Engineer: The target is a DUF2993 domain-containing protein from Muribaculaceae.

Target sequence: MKNFITSACLFAALALVSCNDNARLAIEVQGAWTGTPENFTDNSVVTATILETFDFVSDGTVIAKGSHGGSVVIAGMITASTQVVADAGLVEPLSLTATAKSTISGTWTVIDDDEIALSLNLQSLAVDVDPSTLVVEGNVLTGNDTPKIDSIRPSVAATIGASMKRALENRYASFRHLDDVKVKGPLLKFEIGKMDCVFTRQGEAQ

Starting minibinder sequence: GKVEEISFKLRYPLEDLENYSEEALEEFIDFAKNLARHYLLLRLIAKGEDDLDEYDFTAEPSEENGELVISGTFTRKKRQ

Co-folded model of the target and the binder:
Amino acid sequence: MKNFITSACLFAALALVSCNDNARLAIEVQGAWTGTPENFTDNSVVTATILETFDFVSDGTVIAKGSHGGSVVIAGMITASTQVVADAGLVEPLSLTATAKSTISGTWTVIDDDEIALSLNLQSLAVDVDPSTLVVEGNVLTGNDTPKIDSIRPSVAATIGASMKRALENRYASFRHLDDVKVKGPLLKFEIGKMDCVFTRQGEAQ
Amino acid sequence: GKVEEISFKLRYPLEDLENYSEEALEEFIDFAKNLARHYLLLRLIAKGEDDLDEYDFTAEPSEENGELVISGTFTRKKRQ
Repeated sequence: MKNFITSACLFAALALVSCNDNARLAIEVQGAWTGTPENFTDNSVVTATILETFDFVSDGTVIAKGSHGGSVVIAGMITASTQVVADAGLVEPLSLTATAKSTISGTWTVIDDDEIALSLNLQSLAVDVDPSTLVVEGNVLTGNDTPKIDSIRPSVAATIGASMKRALENRYASFRHLDDVKVKGPLLKFEIGKMDCVFTRQGEAQ
Repeated sequence: GKVEEISFKLRYPLEDLENYSEEALEEFIDFAKNLARHYLLLRLIAKGEDDLDEYDFTAEPSEENGELVISGTFTRKKRQ
């Protein structure tokens, strides 16, 4: 005589095996994926590249309700540079370079067998510029200027950080849909708007 | 002698800013003012100034020949 526990386990297994293409995509995209360096500023003030990692985590409550999705975190490693073009009296520009880290959180939902909707929380966006990574270069500066430069590092880092946060707000406001999503072995490919993106699965961090 | 006044102009082609909303342009101008301030501080350091707190900063945006110009000035405080 078979009991309800055996029937319930079979039904759950059949639901998992009989998942539609949306459920398969939701399983395939789980975990952390690292992209390639991207320029993300659209002006000449600060040139910056970001190396993004998407970490997709499934929410079992969403799956049980017939939707496929969960939470996502996008982490960034940023190298930012700004060049101050000198007005009269300087031969060469003064260069500022720093590194930063960013995070933004949100939700993801599979909406077709190759489409994922994103809902990123722009208020969760954090950008942290490390003042110790700030490099200030110019031909008018000497090694004896280092202690005075150290006194302005936090303020310079904050200025760069505000510019980075503004640029990332604009970038992530446009991150609403991943289109033509494909997982092929260690590669995750998709489009955001018309931009083709390729990410590589992070090792055992899944 | 001490530096009494030092100025610097940042120049940005307006065509690089053409897609900015009014709010985005205001934020860019504030960033550019801060950048001009930091540049002038570095110039004061390079000229050997010891007391950076002895200066007042002002900055004004303007348009010149198809460029946005941020004119920043440090002026030494009068303490006598």

Analyst: Every structure and outcome here comes from a computer prediction of the interface, with nothing measured in a lab.

Engineer: What does E27S, in the binder's second helix, do?

Analyst: Predicted binding stays about the same, so the starting design remains our reference. The glutamate forms a salt bridge with the target's R166, and serine hydrogen-bonds to that arginine instead. One polar contact seems able to stand in for the other.

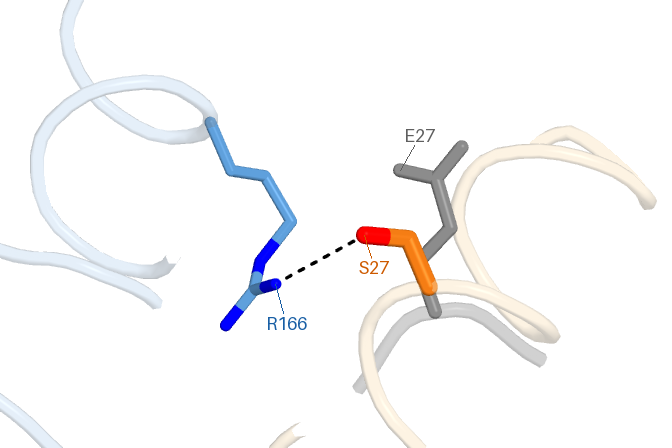
E27S beside target R166, with the old side chain in gray, the new one in orange and the target's residues in blue. These views use one predicted model apiece and draw its polar contacts as dashes; the text goes by what most predictions agree on, which may be fewer bonds.

Engineer: How about L42P, further along that helix?

Analyst: It is expected to hurt. The leucine sits among the target's hydrophobic L94, L96, V136 and I152, while the proline variant cannot be placed reliably on the target. Proline lacks the backbone NH that a helix needs, so it may distort the helix as well as give up that packing.

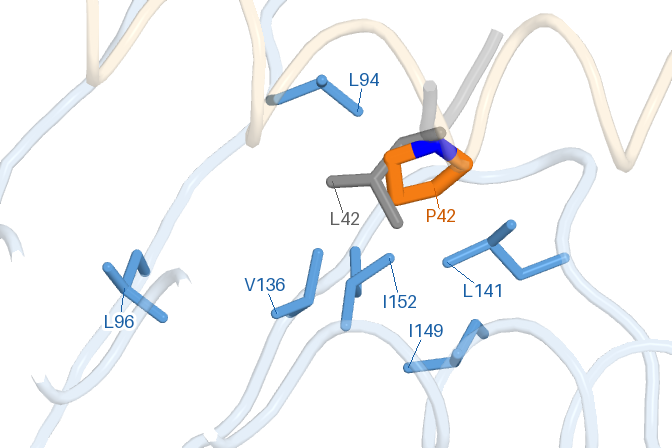
L42P with target residues L94, L96, V136, L141, I149 and I152.

Engineer: And A24Y, early in the same helix?

Analyst: The calculation is essentially indifferent. Alanine only grazes the target's R166, whereas tyrosine rests against it, but the added contact brings no evident benefit. The reference keeps alanine.

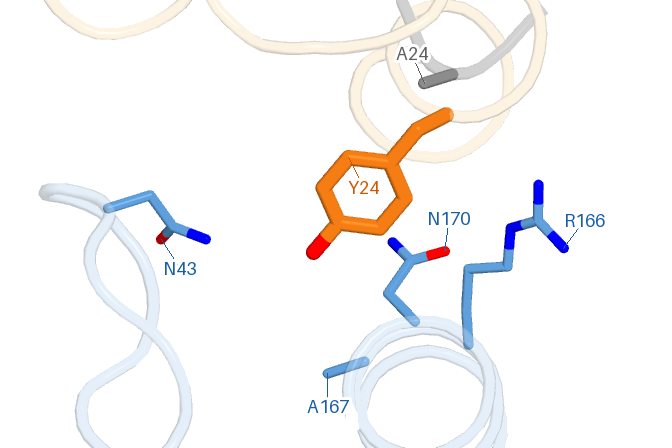
A24Y near the target's N43, R166, A167 and N170.

Engineer: What happens with A46M, at the helix's far end?

Analyst: This variant is less likely to bind, by the model. Alanine fits against the target's V140. With methionine there is no trustworthy arrangement of the complex to inspect, so crowding by the longer side chain is only a possible explanation.

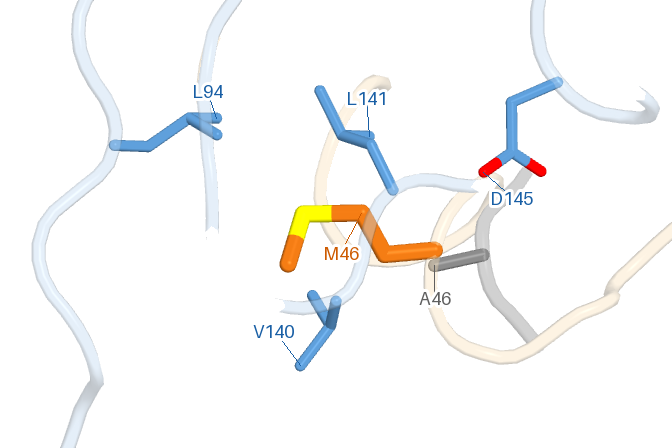
A46M with L94, V140, L141 and D145 of the target.

Engineer: What about L41Q, also in the second helix?

Analyst: The modelled interaction gets much stronger, and this variant becomes the reference. Leucine hardly reaches the target's I152, while glutamine lies against it. Elsewhere, binder N34 gains contact with target T159, and binder Y39 hydrogen-bonds to the backbone of target E92. The salt bridge from binder E27 to target R166 is lost, as is the hydrogen bond from binder E49's backbone to target K148. Glutamine may suit a partly exposed site, packing with its stem while its amide faces water.

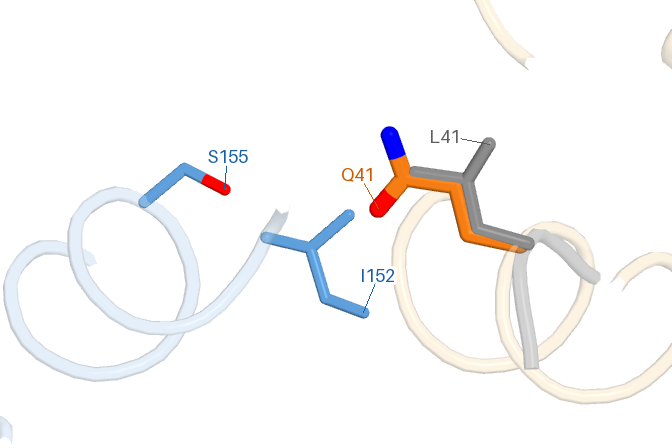
L41Q alongside the target's I152 and S155.

Engineer: Does F28W, in that helix, change anything?

Analyst: It makes no appreciable difference to the prediction, and phenylalanine stays. Either ring leans on the target's V45, so the larger one appears to be tolerated without adding much.

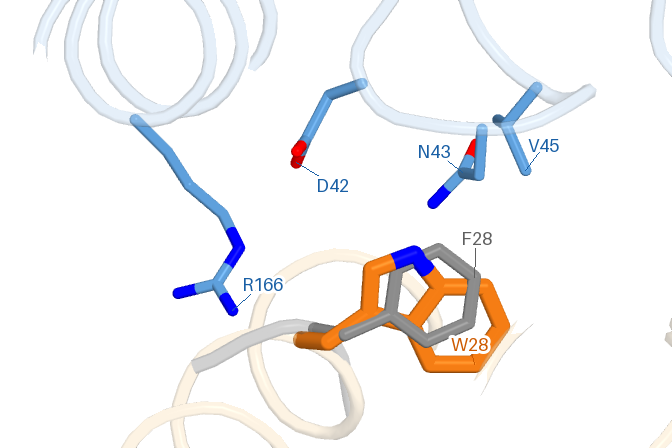
F28W with target residues D42, N43, V45 and R166.

Engineer: How does Y39L fare, later in the helix?

Analyst: It is strongly disfavored by the calculation. Tyrosine touches the target's V84, L90 and L94 and hydrogen-bonds to its E92 backbone. Leucine retains only L94, and the return of binder E27's salt bridge with target R166 does not compensate. The site probably needs the reach of the aromatic side chain.

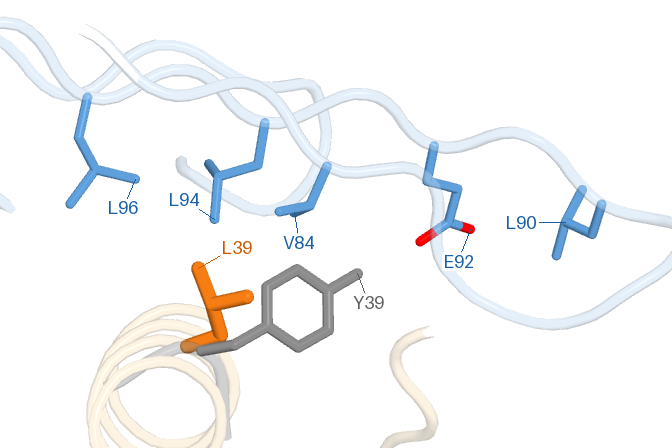
Y39L among the target's V84, L90, E92, L94 and L96.

Engineer: What does the model make of F31H, in the same helix?

Analyst: It is predicted to impair binding severely. Phenylalanine contacts the target's V45, V46, T159 and S163. Histidine meets T159, A162 and S163, hydrogen-bonding to the last, but leaves the valines. Other binder residues shift too: F28, H38 and L42 gain contacts, while F28, N34 and L35 lose theirs with target V45, T159 and V84, respectively. A polar ring seems a poor partner for the valine patch.

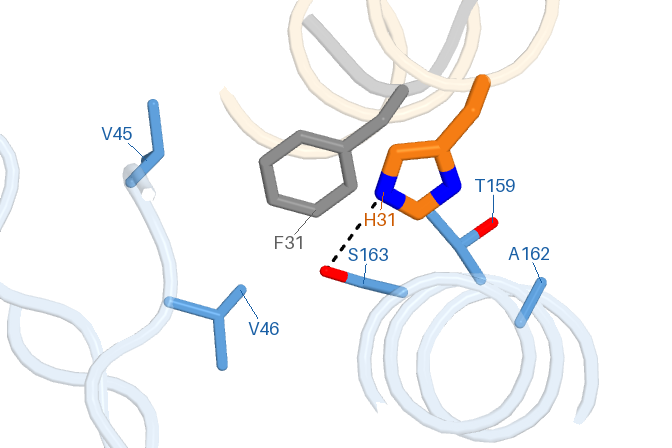
F31H with target residues V45, V46, T159, A162 and S163.

Engineer: Back at binder position 27, what about E27F?

Analyst: It is expected to help, and it joins L41Q in the reference. Glutamate was resting against the target's R166, whereas phenylalanine spreads across A162, S163 and R166. Binder E23 now forms a salt bridge with that arginine, though binder Y39 loses its hydrogen bond to target E92. Since serine made no difference here, broader coverage of the target helix probably matters more than charge at this position.

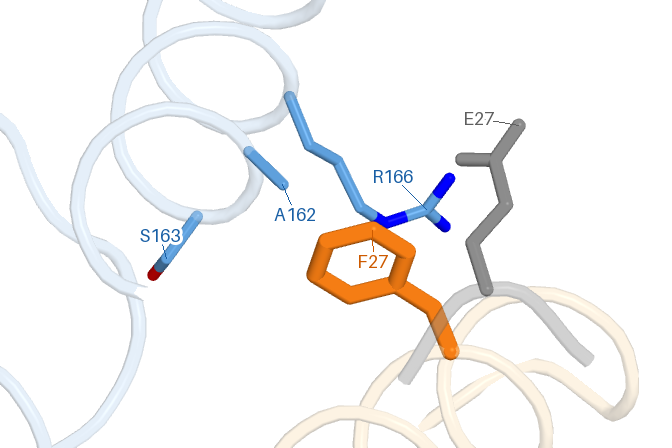
E27F beside A162, S163 and R166 of the target.

Engineer: And L52E, in the loop after the binder's second helix?

Analyst: The modelled interaction gets far weaker. Leucine only brushes the target's S151 and I152, and glutamate makes no consistent contact. Such light contacts do not explain so large an effect.

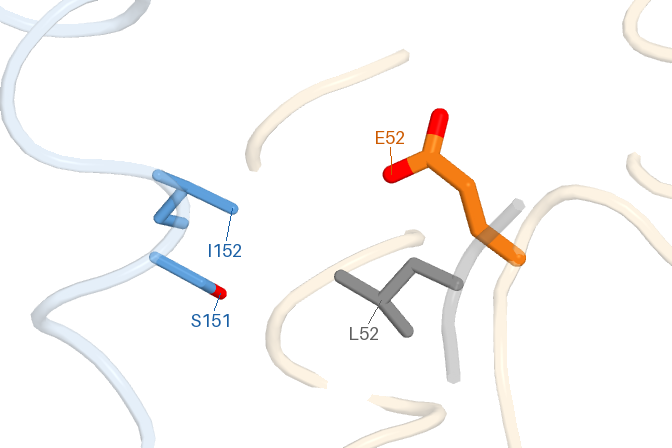
L52E with the target's S151 and I152.

Engineer: Returning to the helix, how does F31N do?

Analyst: The calculation disfavors it. Asparagine keeps contact with the target's V45 and hydrogen-bonds to S163, but gives up the ring's packing against V46, T159 and S163. Binder F28 and L35 pick up target S44 and T82, respectively. As with histidine, a hydrogen bond apparently cannot replace a broad nonpolar surface.

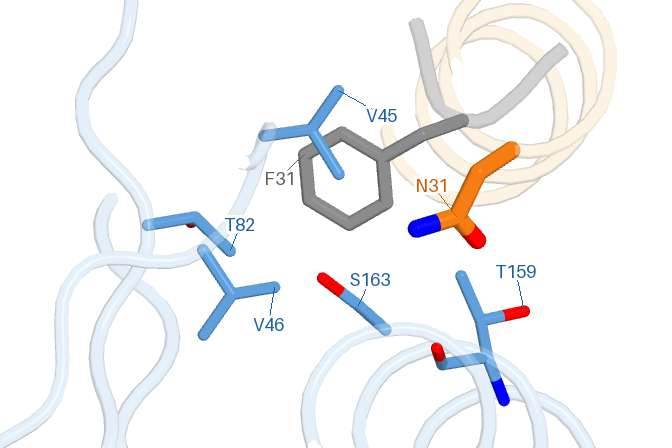
F31N near target residues V45, V46, T82, T159 and S163.

Engineer: What about L35F, one helical turn along?

Analyst: By the model, that variant is much less likely to bind. Leucine contacts the target's V84, and phenylalanine reaches T82, V84, L94 and L96, so the contacts alone do not account for the drop. The rigid ring may be too bulky to let the surrounding surfaces settle together.

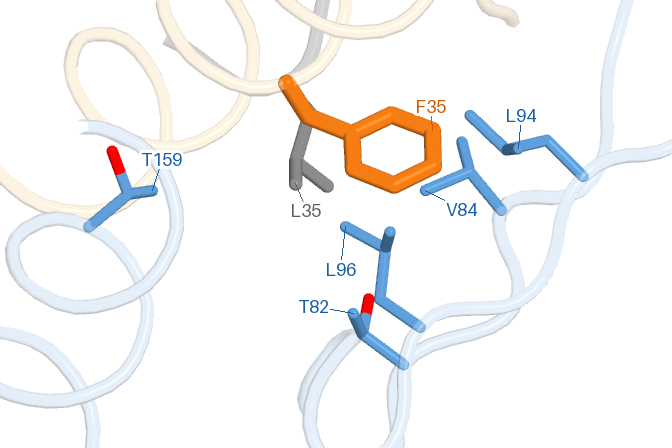
L35F among the target's T82, V84, L94, L96 and T159.

Engineer: What does F8A do, in the binder's first strand?

Analyst: It is predicted to improve binding and is carried forward with E27F and L41Q. Phenylalanine lies against the target's V84 and A86, while alanine just skims A86 and D87. Binder Y39 gains contact with target A86, suggesting that removing the ring lets this target loop sit closer to the binder's helix.

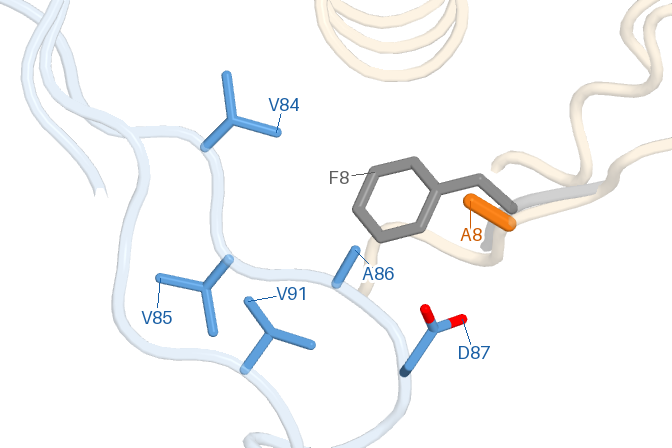
F8A with target residues V84, V85, A86, D87 and V91.

Engineer: How does Q41M, in the second helix, compare with that reference?

Analyst: Modelled binding weakens, so glutamine stays. Both side chains contact the target's I152, and the variant even adds packing from binder K9 and a salt bridge from binder R11 to target D87. Those contacts leave the loss unexplained, but with both leucine and methionine trailing glutamine, the position seems to prefer a polar tip.

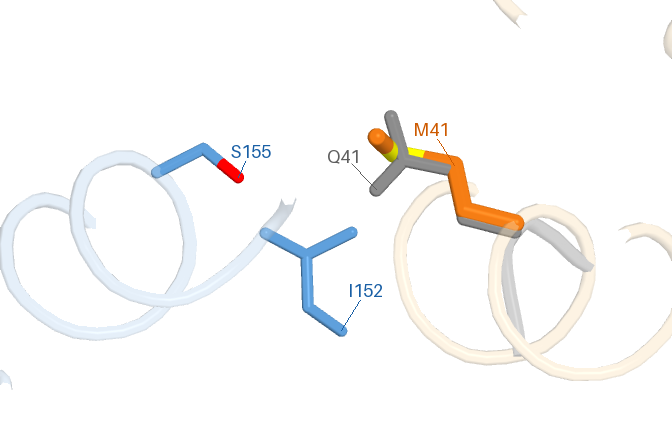
Q41M next to I152 and S155 of the target.

Engineer: And I45K, a turn further on?

Analyst: It is expected to hurt badly. Isoleucine rests against the target's K148, and the lysine variant yields no dependable bound structure. Placing a positive charge beside another lysine could cause repulsion where there had been nonpolar packing.

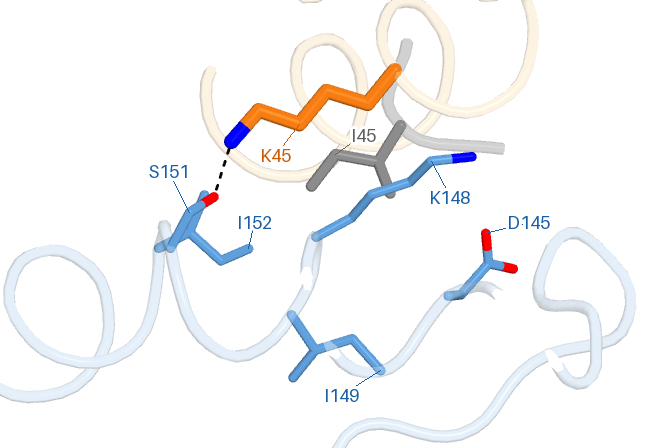
I45K with the target's D145, K148, I149, S151 and I152.

Engineer: What happens with S7H, in the first strand?

Analyst: The prediction is practically unchanged, and the reference keeps serine. Both residues make only glancing contact with the target's D87, so this position probably contributes little to the interface.

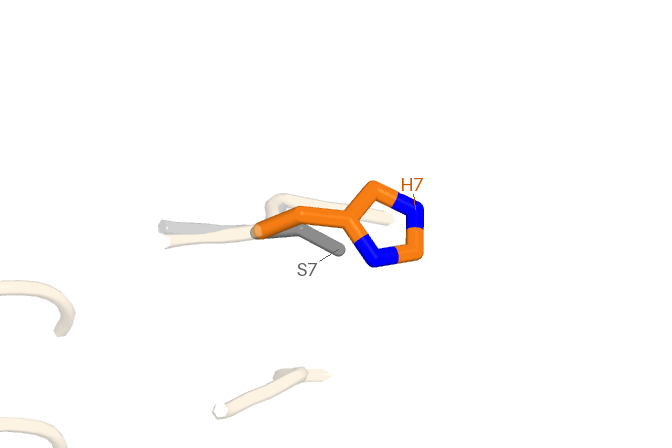
S7H, with no target residue near enough to be drawn.

Engineer: How about N34T, in the middle of the second helix?

Analyst: The calculation disfavors it heavily. Asparagine and threonine both contact the target's T159, though binder F27 loses its contact with target A162. That is a small visible change for a large effect. Threonine branches close to the backbone and may sit awkwardly in the helix, but this is an inference.

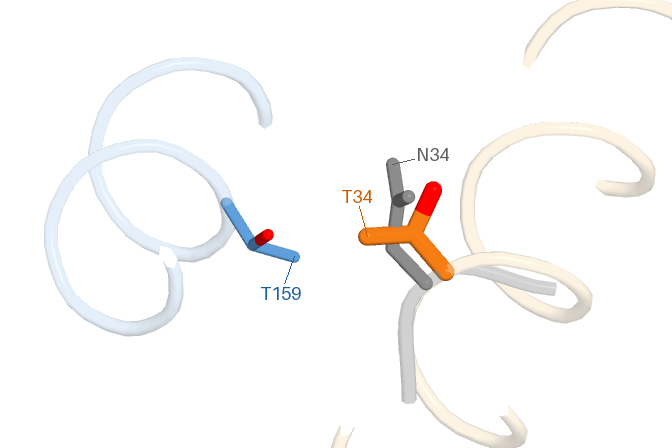
N34T beside the target's T159.

Engineer: Which design ranks best overall?

Analyst: The one carrying F8A, E27F and L41Q. It is predicted to bind far better than the starting design, and the model is confident about its interface.

Final sequence: GKVEEISAKLRYPLEDLENYSEEALEFFIDFAKNLARHYLQLRLIAKGEDDLDEYDFTAEPSEENGELVISGTFTRKKRQ

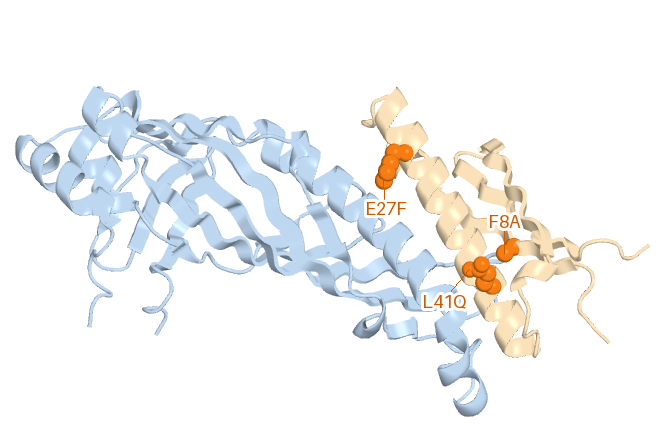
The whole final complex, with the target in pale blue, the binder in pale orange and the side chains that differ from the start as orange spheres.

Engineer: So what does this target want from a binder?

Analyst: The predictions favor a helix with a closely fitted, mostly hydrophobic face. Aromatic rings suit binder positions 27, 31 and 39: F27 covers target A162, S163 and R166, F31 spans target V46, T159 and S163, and Y39 meets target V84, A86 and L94. Aliphatic side chains suit binder L35 against target V84, binder L42 in the patch around target L94, V136 and I152, and binder I45 beside target K148.

Polar residues have their places too. The model prefers glutamine at binder position 41 and asparagine over threonine at 34. Binder H38 hydrogen-bonds to target T159 and the S155 backbone, while binder E23 and R43 form salt bridges with target R166 and D87, respectively, although no variant tests these. Off the helix, it favors a small residue at binder position 8 and keeping leucine at 52.

On the binder, the predictions argue against polar replacements at 31, extra bulk at 35 or 46, leucine at 39, proline at 42, a positive charge at 45 and a negative one at 52. They seem to reward fit over added contact, since a ring at 35 touches more of the target and is disfavored, while removing the ring at 8 is favored.